Client: The target is a magnesium chelatase from Cyanophyceae, possibly just one domain: MVNETFINDPEMRQRLMELNPHSFRRIVGTLLEVNGRGYWETSEENIAQLQELYQVIEDRIEGVSGG

The starting nanobody, numbered sequentially, is: EVQLVESGGGLVQPGGSLRLSCAASGRTSSLSLMAWFRQAPGQEREFVAGILIDIGKPLYADSVRGRFTNSRDNSKNTLYLQMNSLRAEDTAVYYCAAVVFTDGPILLGEEDMDYWGQGTLVTVSS

Modelled complex:
Amino acid sequence: MVNETFINDPEMRQRLMELNPHSFRRIVGTLLEVNGRGYWETSEENIAQLQELYQVIEDRIEGVSGG
Amino acid sequence: EVQLVESGGGLVQPGGSLRLSCAASGRTSSLSLMAWFRQAPGQEREFVAGILIDIGKPLYADSVRGRFTNSRDNSKNTLYLQMNSLRAEDTAVYYCAAVVFTDGPILLGEEDMDYWGQGTLVTVSS
């Protein structure tokens, strides 16, 4: 079971990114969706980190098309 | 294919408690979310509570947080909703719903659910 501890664990983030970035994107995006609806609460710092992480994963999956 | 069967609805007094169950059968290994929605007369169906199966994270609408607790029995593929401190505004038909695995974020609107149960009526009245 994966919980939100990856938000503050860079080694776990890297491992998840390498193993299955599509699943990782789904998890991060879902957490942001449920937070946006008010169904799950976490710190503003965690939300900012999740938003940044979502973009990093998205760039990884879609590749560096502009860069 | 997944089938969802709710049970446990009934009549309770304000301040009372009730426990709902949703038994899932069929290809339940493909599910990424199980959730409870409710619909009062003349209202749209609204999200109440759920569990993100991949993460094991319980979710709650603001109106029920602190009063309702959901949990899942993995061995029985059953979602439970313990409803405490019930109020008249909790009166509704409660539906179990589920979402099949997707490669994108799980969306939580009524229109995003893949399977629905038939509903169980909860009436909170003095």
């Amino acid at each position: 079971m994966v919980n939100e501890t990856f938000i503050n664990d860079p080694e776990m983030r890297q491992r998840l990114m390498e193993l299955n970035p599509h699943s990782f994107r789904r998890i991060v995006g879902t957490l942001l969706e449920v937070n946006g609806r008010g169904y799950w609460e976490t710190s503003e710092e965690n939300i900012a980190q999740l938003q940044e992480l979502y973009q990093v994963i998205e760039d990884r999956i879609e590749g560096v098309s502009g860069g | 294919e997944v089938q969802l069967v709710e049970s446990g609805g009934g009549l309770v007094q304000p301040g009372g408690s009730l426990r709902l169950s949703c038994a899932a059968s069929g290809r339940t290994s493909s599910l990424s979310l199980m959730a409870w929605f409710r619909q009062a007369p003349g209202q749209e169906r609204e999200f109440v509570a759920g569990i993100l199966i991949d993460i094991g994270k319980p979710l709650y609408a603001d109106s029920v947080r602190g009063r309702f607790t959901n949990s899942r029995d993995n061995s029985k593929n059953t979602l439970y909703l313990q409803m405490n401190s019930l109020r008249a505004e909790d009166t509704a038909v409660y539906y179990c719903a589920a979402v099949v695995f997707t490669d994108g974020p799980i969306l939580l609107g009524e229109e995003d659910m893949d399977y629905w149960g038939q509903g169980t009526l909860v009436t909170v009245s003095s």

Consultant: The structures and binding effects here are computed rather than measured, so they may be mistaken.

Client: The first variant changes binder Gly56 to Asp, Lys57 to Val, Leu107 to Ser and Gly109 to Asp. In CDR2, Gly56 grazes target Met1, and Lys57 pairs with target Glu4 and touches Trp40. In CDR3, Leu107 meets target Glu33 and Gly109 grazes Arg37.

Consultant: The set is predicted to be beneficial and becomes the best design so far. Asp109 forms a salt bridge with target Arg37, and Ser107 makes a backbone hydrogen bond to it. Val57 gives up target Glu4 but keeps Trp40. Engaging the arginine may help, though no mutation is isolated.

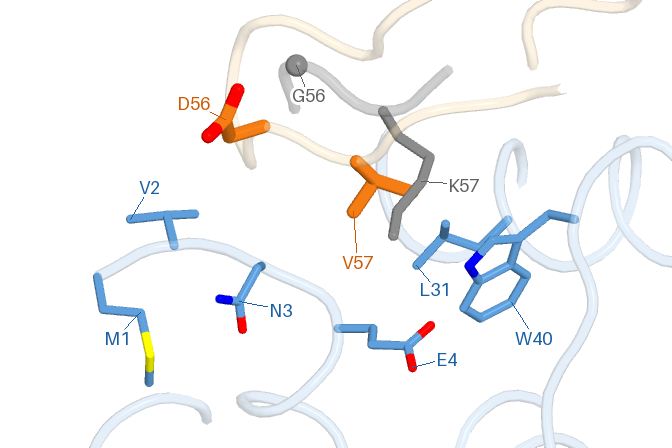
Lys57 to Val and Gly56 to Asp near target Met1, Glu4 and Trp40, with old side chains gray, new ones orange and target residues blue. Each close-up shows one of several predicted models, with close polar atoms joined by dashes; the description keeps to bonds found in a majority of the models.

Client: Building on that, what about Asp54 to Glu, Glu111 to Asp and Asp112 to Glu? Asp54, in CDR2, has a salt bridge to target Arg26 and touches Ile27. The CDR3 pair makes no lasting contact.

Consultant: These are predicted to be beneficial and are carried forward. Glu54 keeps the same partners, and the others still lack any, so the contacts don't explain the gain.

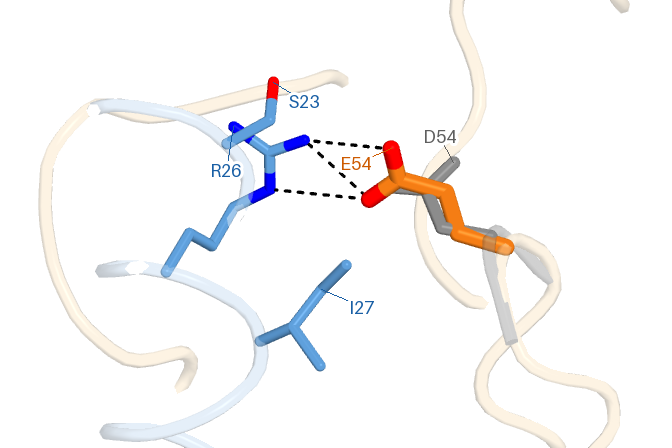
Asp54 to Glu beside target Ser23, Arg26 and Ile27.

Client: Next come Ser32 to Asp, Ile55 to Gln and Pro58 to Asp. Ser32, in CDR1, brushes target Arg26. Ile55 rests against target Val2, Asn3, Ile27 and Leu31, while Pro58 skims Tyr39 and Trp40.

Consultant: The combination is predicted to be deleterious. Asp32 gains a salt bridge to target Arg26, and Gln55 hydrogen-bonds to the Ile27 backbone but loses Val2 and Asn3. A polar amide may suit this greasy patch poorly.

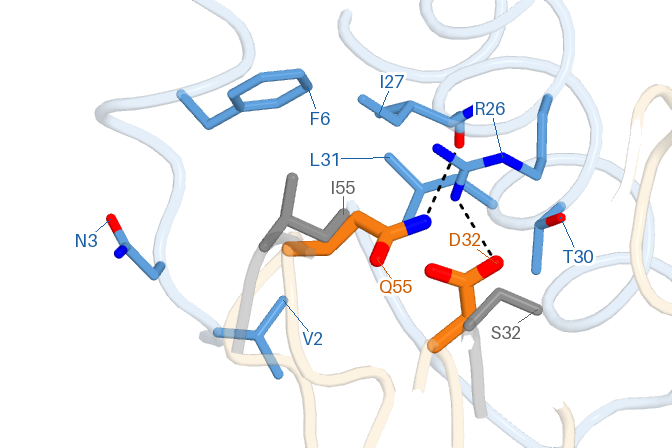
Ile55 to Gln and Ser32 to Asp with target Arg26, Ile27 and Leu31.

Client: And Asp56 to Ser alone? Asp56 has no stable target partner.

Consultant: That is predicted to be deleterious, so Asp stays. Ser56 has no partner either, leaving the contacts uninformative. The negative charge might matter at longer range.

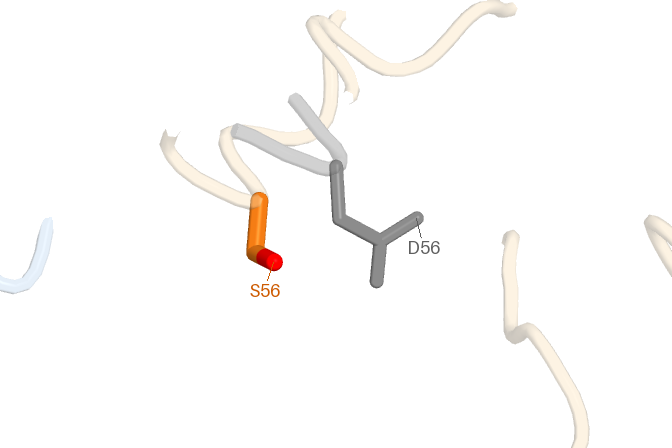
Asp56 to Ser, with no target residue close enough to draw.

Client: Within CDR3, take Phe101 to Asp, Ile106 to Pro, Ser107 to Leu and Asp111 to Glu. Phe101 lies against target Arg26. Ile106 and Ser107 make backbone hydrogen bonds to target Thr30 and Arg37 respectively, and Asp111 has no steady partner.

Consultant: This variant is predicted to be strongly deleterious. Both hydrogen bonds vanish, and Asp101 only grazes target Arg26. Proline has no backbone NH to donate and restricts the loop, which may contribute.

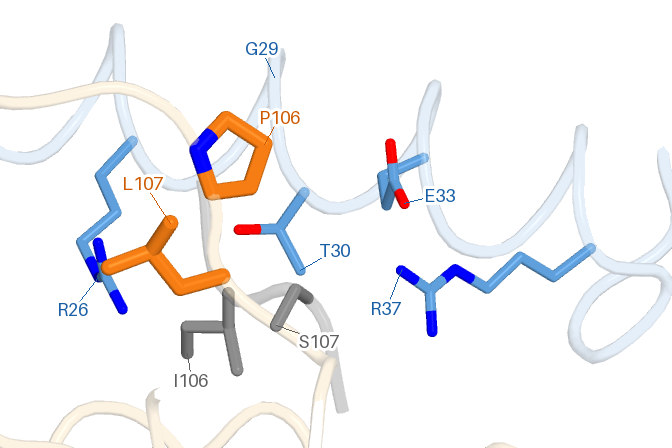
Ile106 to Pro and Ser107 to Leu near target Thr30, Glu33 and Arg37.

Client: What about Leu52 to Phe? This CDR2 leucine sits against target Thr30 and Leu31.

Consultant: The swap is predicted to be deleterious. Phe52 adds target Ile27, but binder Ile55 shifts from target Leu31 toward Met12 and Leu16, and binder Leu59 loses target Val34. The larger ring seems to disturb its neighbors' fit.

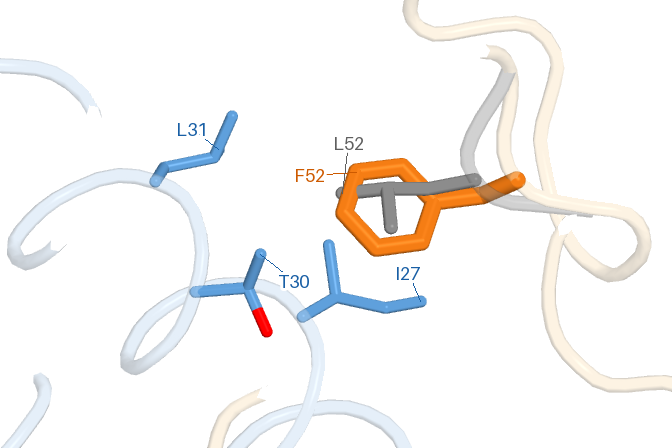
Leu52 to Phe by target Ile27, Thr30 and Leu31, with the old binder laid onto the new pose.

Client: Suppose only Glu54 goes back to Asp. The glutamate pairs with target Arg26 and touches Ile27.

Consultant: Reverting is predicted to be deleterious. Asp54 loses the salt bridge and scarcely reaches target Ile27, although binder Asp103 picks up target His22 and Arg25. Aspartate made that bridge in earlier designs, so the longer glutamate probably just holds it more easily.

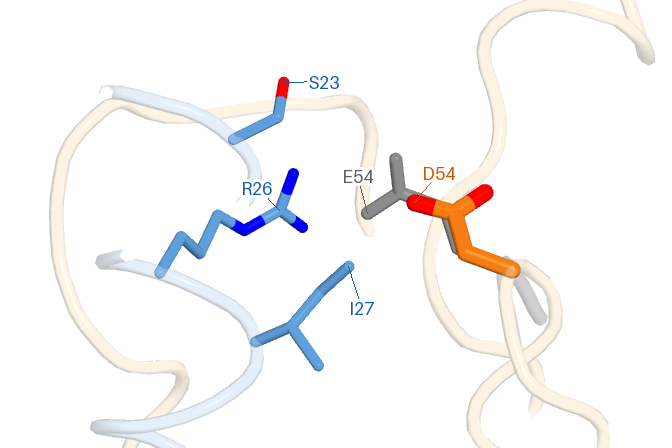
Glu54 to Asp near target Ser23, Arg26 and Ile27.

Client: Now Ser32 to Trp, Glu54 to Trp, Ile55 to Thr and Phe101 to Tyr. Ser32, Glu54 and Phe101 all meet target Arg26, while Ile55 covers the patch around target Ile27 and Leu31.

Consultant: Together they are predicted to be highly deleterious. Trp54 reaches target Leu16, Ser23 and Ile27 but cannot form the salt bridge, and Thr55 trades its patch for target Phe6. The added aromatic surface apparently cannot make up for those losses.

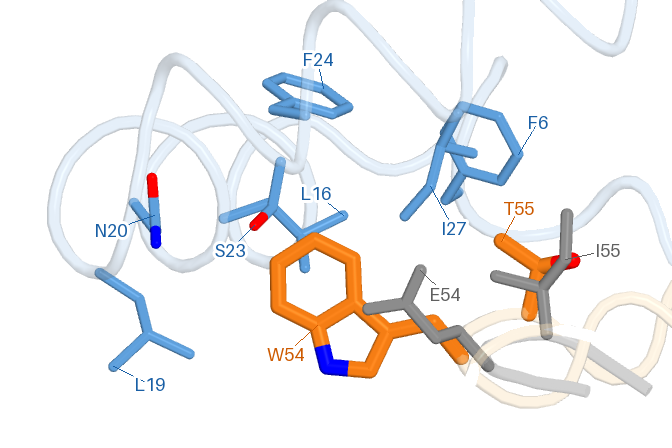
Glu54 to Trp and Ile55 to Thr among target Phe6, Leu16, Ser23 and Ile27.

Client: How about Ser32 to Phe, Leu52 to Lys, Phe101 to Trp and Leu108 to Phe? Ser32 and Phe101 adjoin target Arg26, Leu52 touches target Thr30 and Leu31, and Leu108, in CDR3, nestles against target Val34 and Tyr39.

Consultant: These are predicted to be severely deleterious. No reliable binding arrangement emerges, so new contacts cannot be read. Crowding and a charge on a nonpolar surface are possible causes.

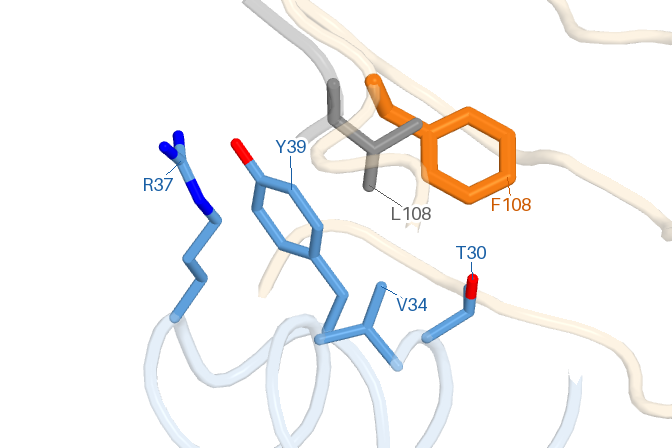
Leu108 to Phe near target Val34, Arg37 and Tyr39.

Client: Consider Ile55 to Tyr, Asp56 to Leu, Phe101 to Gln and Ser107 to Arg. Ile55 occupies its patch, Asp56 has no firm partner, Phe101 leans on target Arg26, and Ser107 bonds to target Arg37.

Consultant: This group is predicted to be deleterious. Tyr55 retains only target Ile27, Leu56 finds Met1, and Gln101 hardly meets Arg26. Arg107 keeps the backbone bond but brings positive charge beside target Arg37. Poorer packing and repulsion could both contribute.

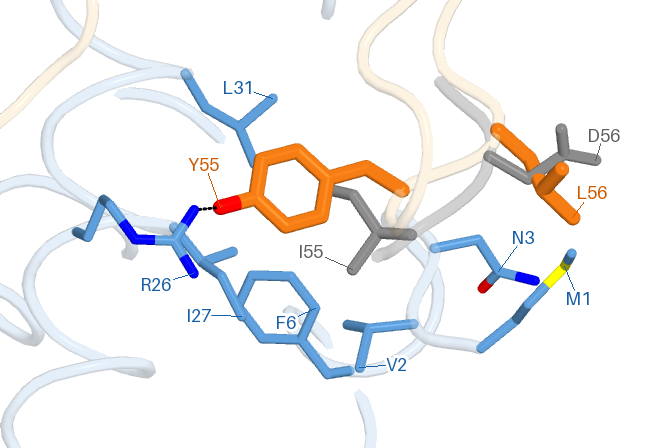
Ile55 to Tyr and Asp56 to Leu near target Met1, Ile27 and Leu31.

Client: What happens with Glu54 to Phe, Thr102 to Gln and Ile106 to Thr? Glu54 pairs with target Arg26, while Thr102 and Ile106 make backbone hydrogen bonds to target Arg26 and Thr30 respectively.

Consultant: The change is predicted to be strongly deleterious. Both backbone bonds survive, and Phe54 still touches target Ile27. The missing salt bridge is the likeliest cause, though the other mutations may share responsibility.

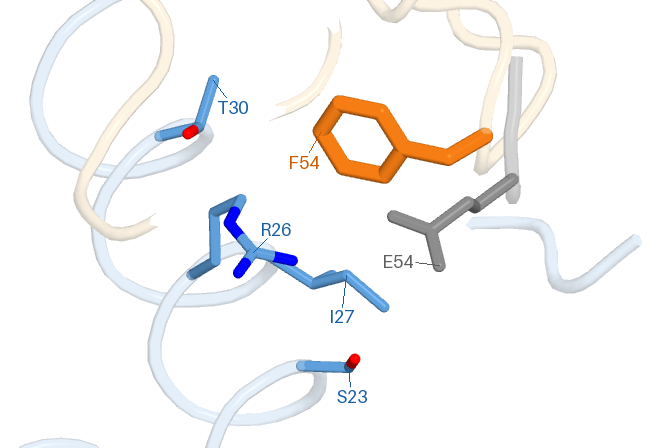
Glu54 to Phe beside target Arg26 and Ile27.

Client: And Ile55 to Pro, Gly104 to Lys and Leu108 to Asn? Ile55 contacts the patch around target Ile27, Gly104 skims target Arg26, and Leu108 lies against target Val34 and Tyr39.

Consultant: They are predicted to be very deleterious, and the complex cannot be modelled with confidence. Altering both hydrophobic contact sites while adding a positive charge near an arginine may be too disruptive.

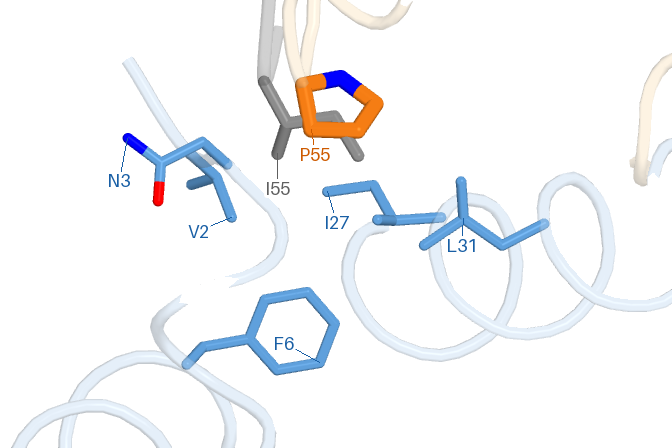
Ile55 to Pro near target Asn3, Ile27 and Leu31.

Client: What of Leu108 to Ile alone, where the leucine touches target Val34 and Tyr39?

Consultant: It is predicted to be neutral, and the best design so far keeps Leu. Ile108 preserves both partners and adds a backbone hydrogen bond to target Arg37. Similar size and greasiness probably make either acceptable.

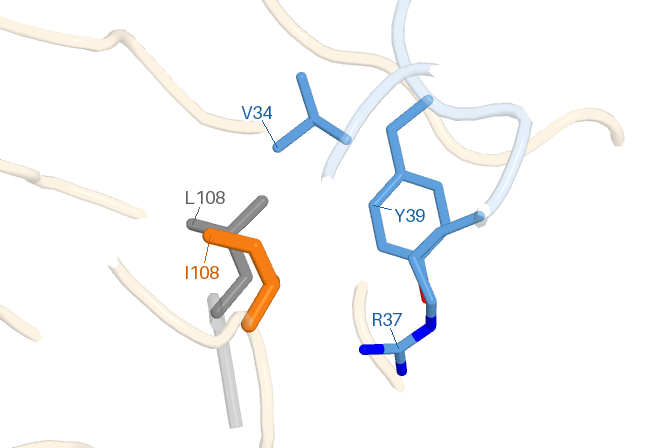
Leu108 to Ile beside target Val34, Arg37 and Tyr39.

Client: Take Leu52 to Lys, Thr102 to Ser, Ser107 to Gly and Leu108 to Ala. Leu52 meets target Thr30 and Leu31, Thr102 bonds to target Arg26, Ser107 to target Arg37, and Leu108 touches target Val34 and Tyr39.

Consultant: That variant is predicted to be heavily deleterious. Ser102 keeps its bond, but Lys52 loses target Leu31, Gly107 loses its bond to Arg37, and Ala108 loses Val34. Thinner hydrophobic contact plausibly accounts for part of the drop.

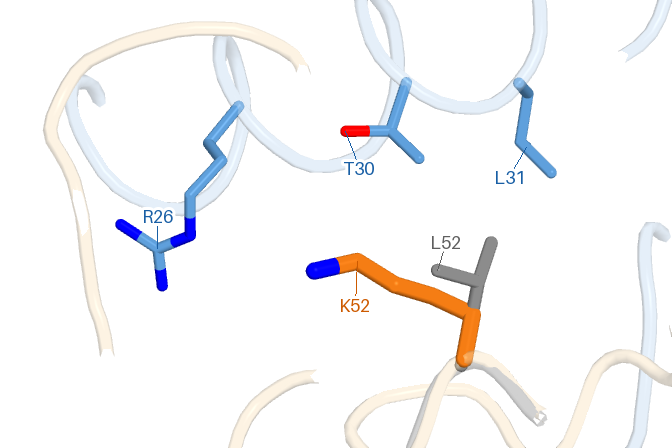
Leu52 to Lys near target Arg26, Thr30 and Leu31.

Client: How do Glu54 to Gly, Phe101 to His and Ser107 to Leu fare? Glu54 and Phe101 engage target Arg26, and Ser107 bonds to target Arg37.

Consultant: Their joint effect is predicted to be deleterious. His101 hydrogen-bonds to target Arg26, but Gly54 forfeits the salt bridge, and Leu107 exchanges its bond for contact with target Glu33. Those losses may outweigh the gain.

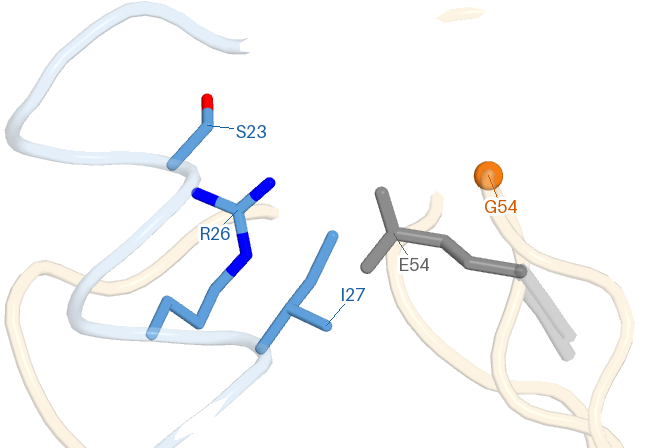
Glu54 to Gly near target Ser23, Arg26 and Ile27.

Client: What about Phe101 to Lys alone? The ring rests on target Arg26.

Consultant: This mutation is predicted to be beneficial and joins the best design so far. Lys101 still lies against target Arg26. Elsewhere, binder Ile55 gains target Leu16, binder Val57 gains target Met12, and binder Asp103 hydrogen-bonds to target His22. Lysine beside arginine offers no charge attraction, so the benefit may come from this wider resettling.

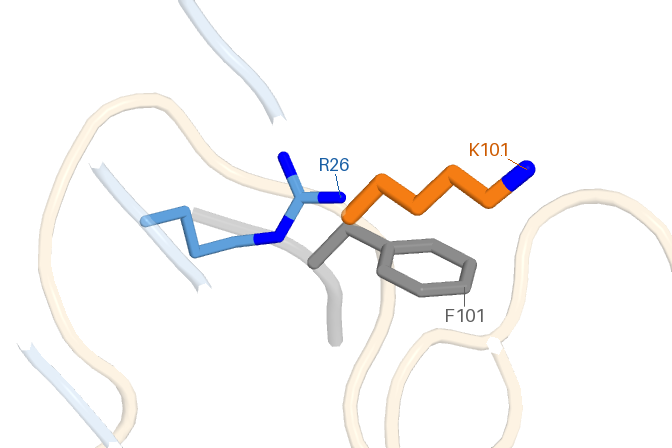
Phe101 to Lys beside target Arg26.

Client: With that in place, what about Ile55 to Leu? Ile55 now contacts target Arg15, Leu16, Ile27 and Leu31.

Consultant: Though chemically modest, it is predicted to be strongly deleterious. Leu55 keeps target Arg15 and Ile27 and gains Phe6, but loses Leu16 and Leu31. Binder Val57 also slips from target Met12 to Leu31. The site seems to need isoleucine's particular branched shape.

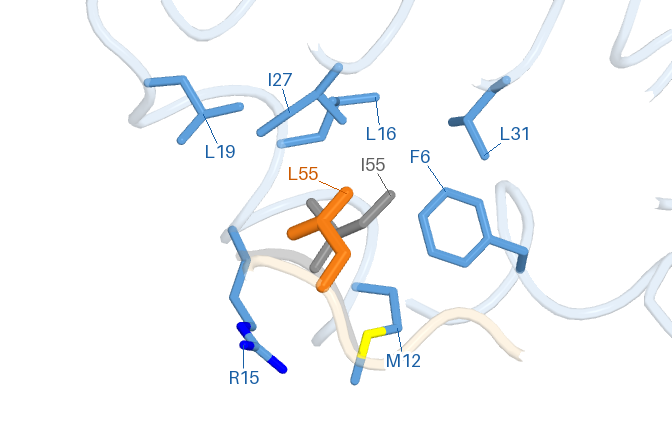
Ile55 to Leu among target Phe6, Arg15, Leu16, Ile27 and Leu31.

Client: Which design comes out best overall?

Consultant: The Lys101 variant, which also carries Glu54, Asp56, Val57, Ser107, Asp109, Asp111 and Glu112. It is predicted to be far better than the start, with moderate confidence in its interface: EVQLVESGGGLVQPGGSLRLSCAASGRTSSLSLMAWFRQAPGQEREFVAGILIEIDVPLYADSVRGRFTNSRDNSKNTLYLQMNSLRAEDTAVYYCAAVVKTDGPISLDEDEMDYWGQGTLVTVSS

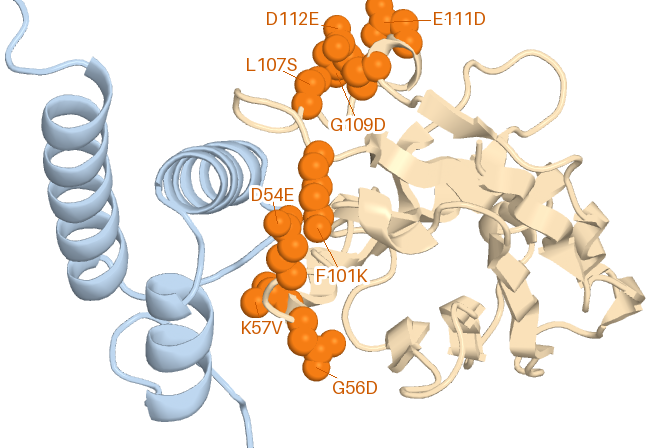
The whole final complex, with the target pale blue, the binder pale orange and side chains that differ from the start as orange spheres.

Client: So what does this target want from a binder?

Consultant: The predictions favor aliphatic side chains on its nonpolar surface and acids facing its arginines. Binder Leu52 and especially Ile55 suit the area around target Ile27 and Leu31. Binder Val57 and Leu59 cover target Trp40, and either Leu or Ile at binder position 108 fits target Val34 and Tyr39.

Binder Glu54 pairs with target Arg26, Asp56 with Arg15, Asp103 with Arg25 and Asp109 with Arg37, though only the first two were varied singly. Lys is favored over Phe at binder position 101. Backbone hydrogen bonds also hold the modelled interface: binder Tyr60 to target Tyr39, Thr102 to Arg26 and Ile106 to Thr30.

The predictions disfavor enlarging binder Leu52, shortening Glu54, removing the acid at 56 and replacing Ile55, even with Leu. On weaker evidence from combined mutations, they also argue against proline at 106 and a small or polar residue at 108.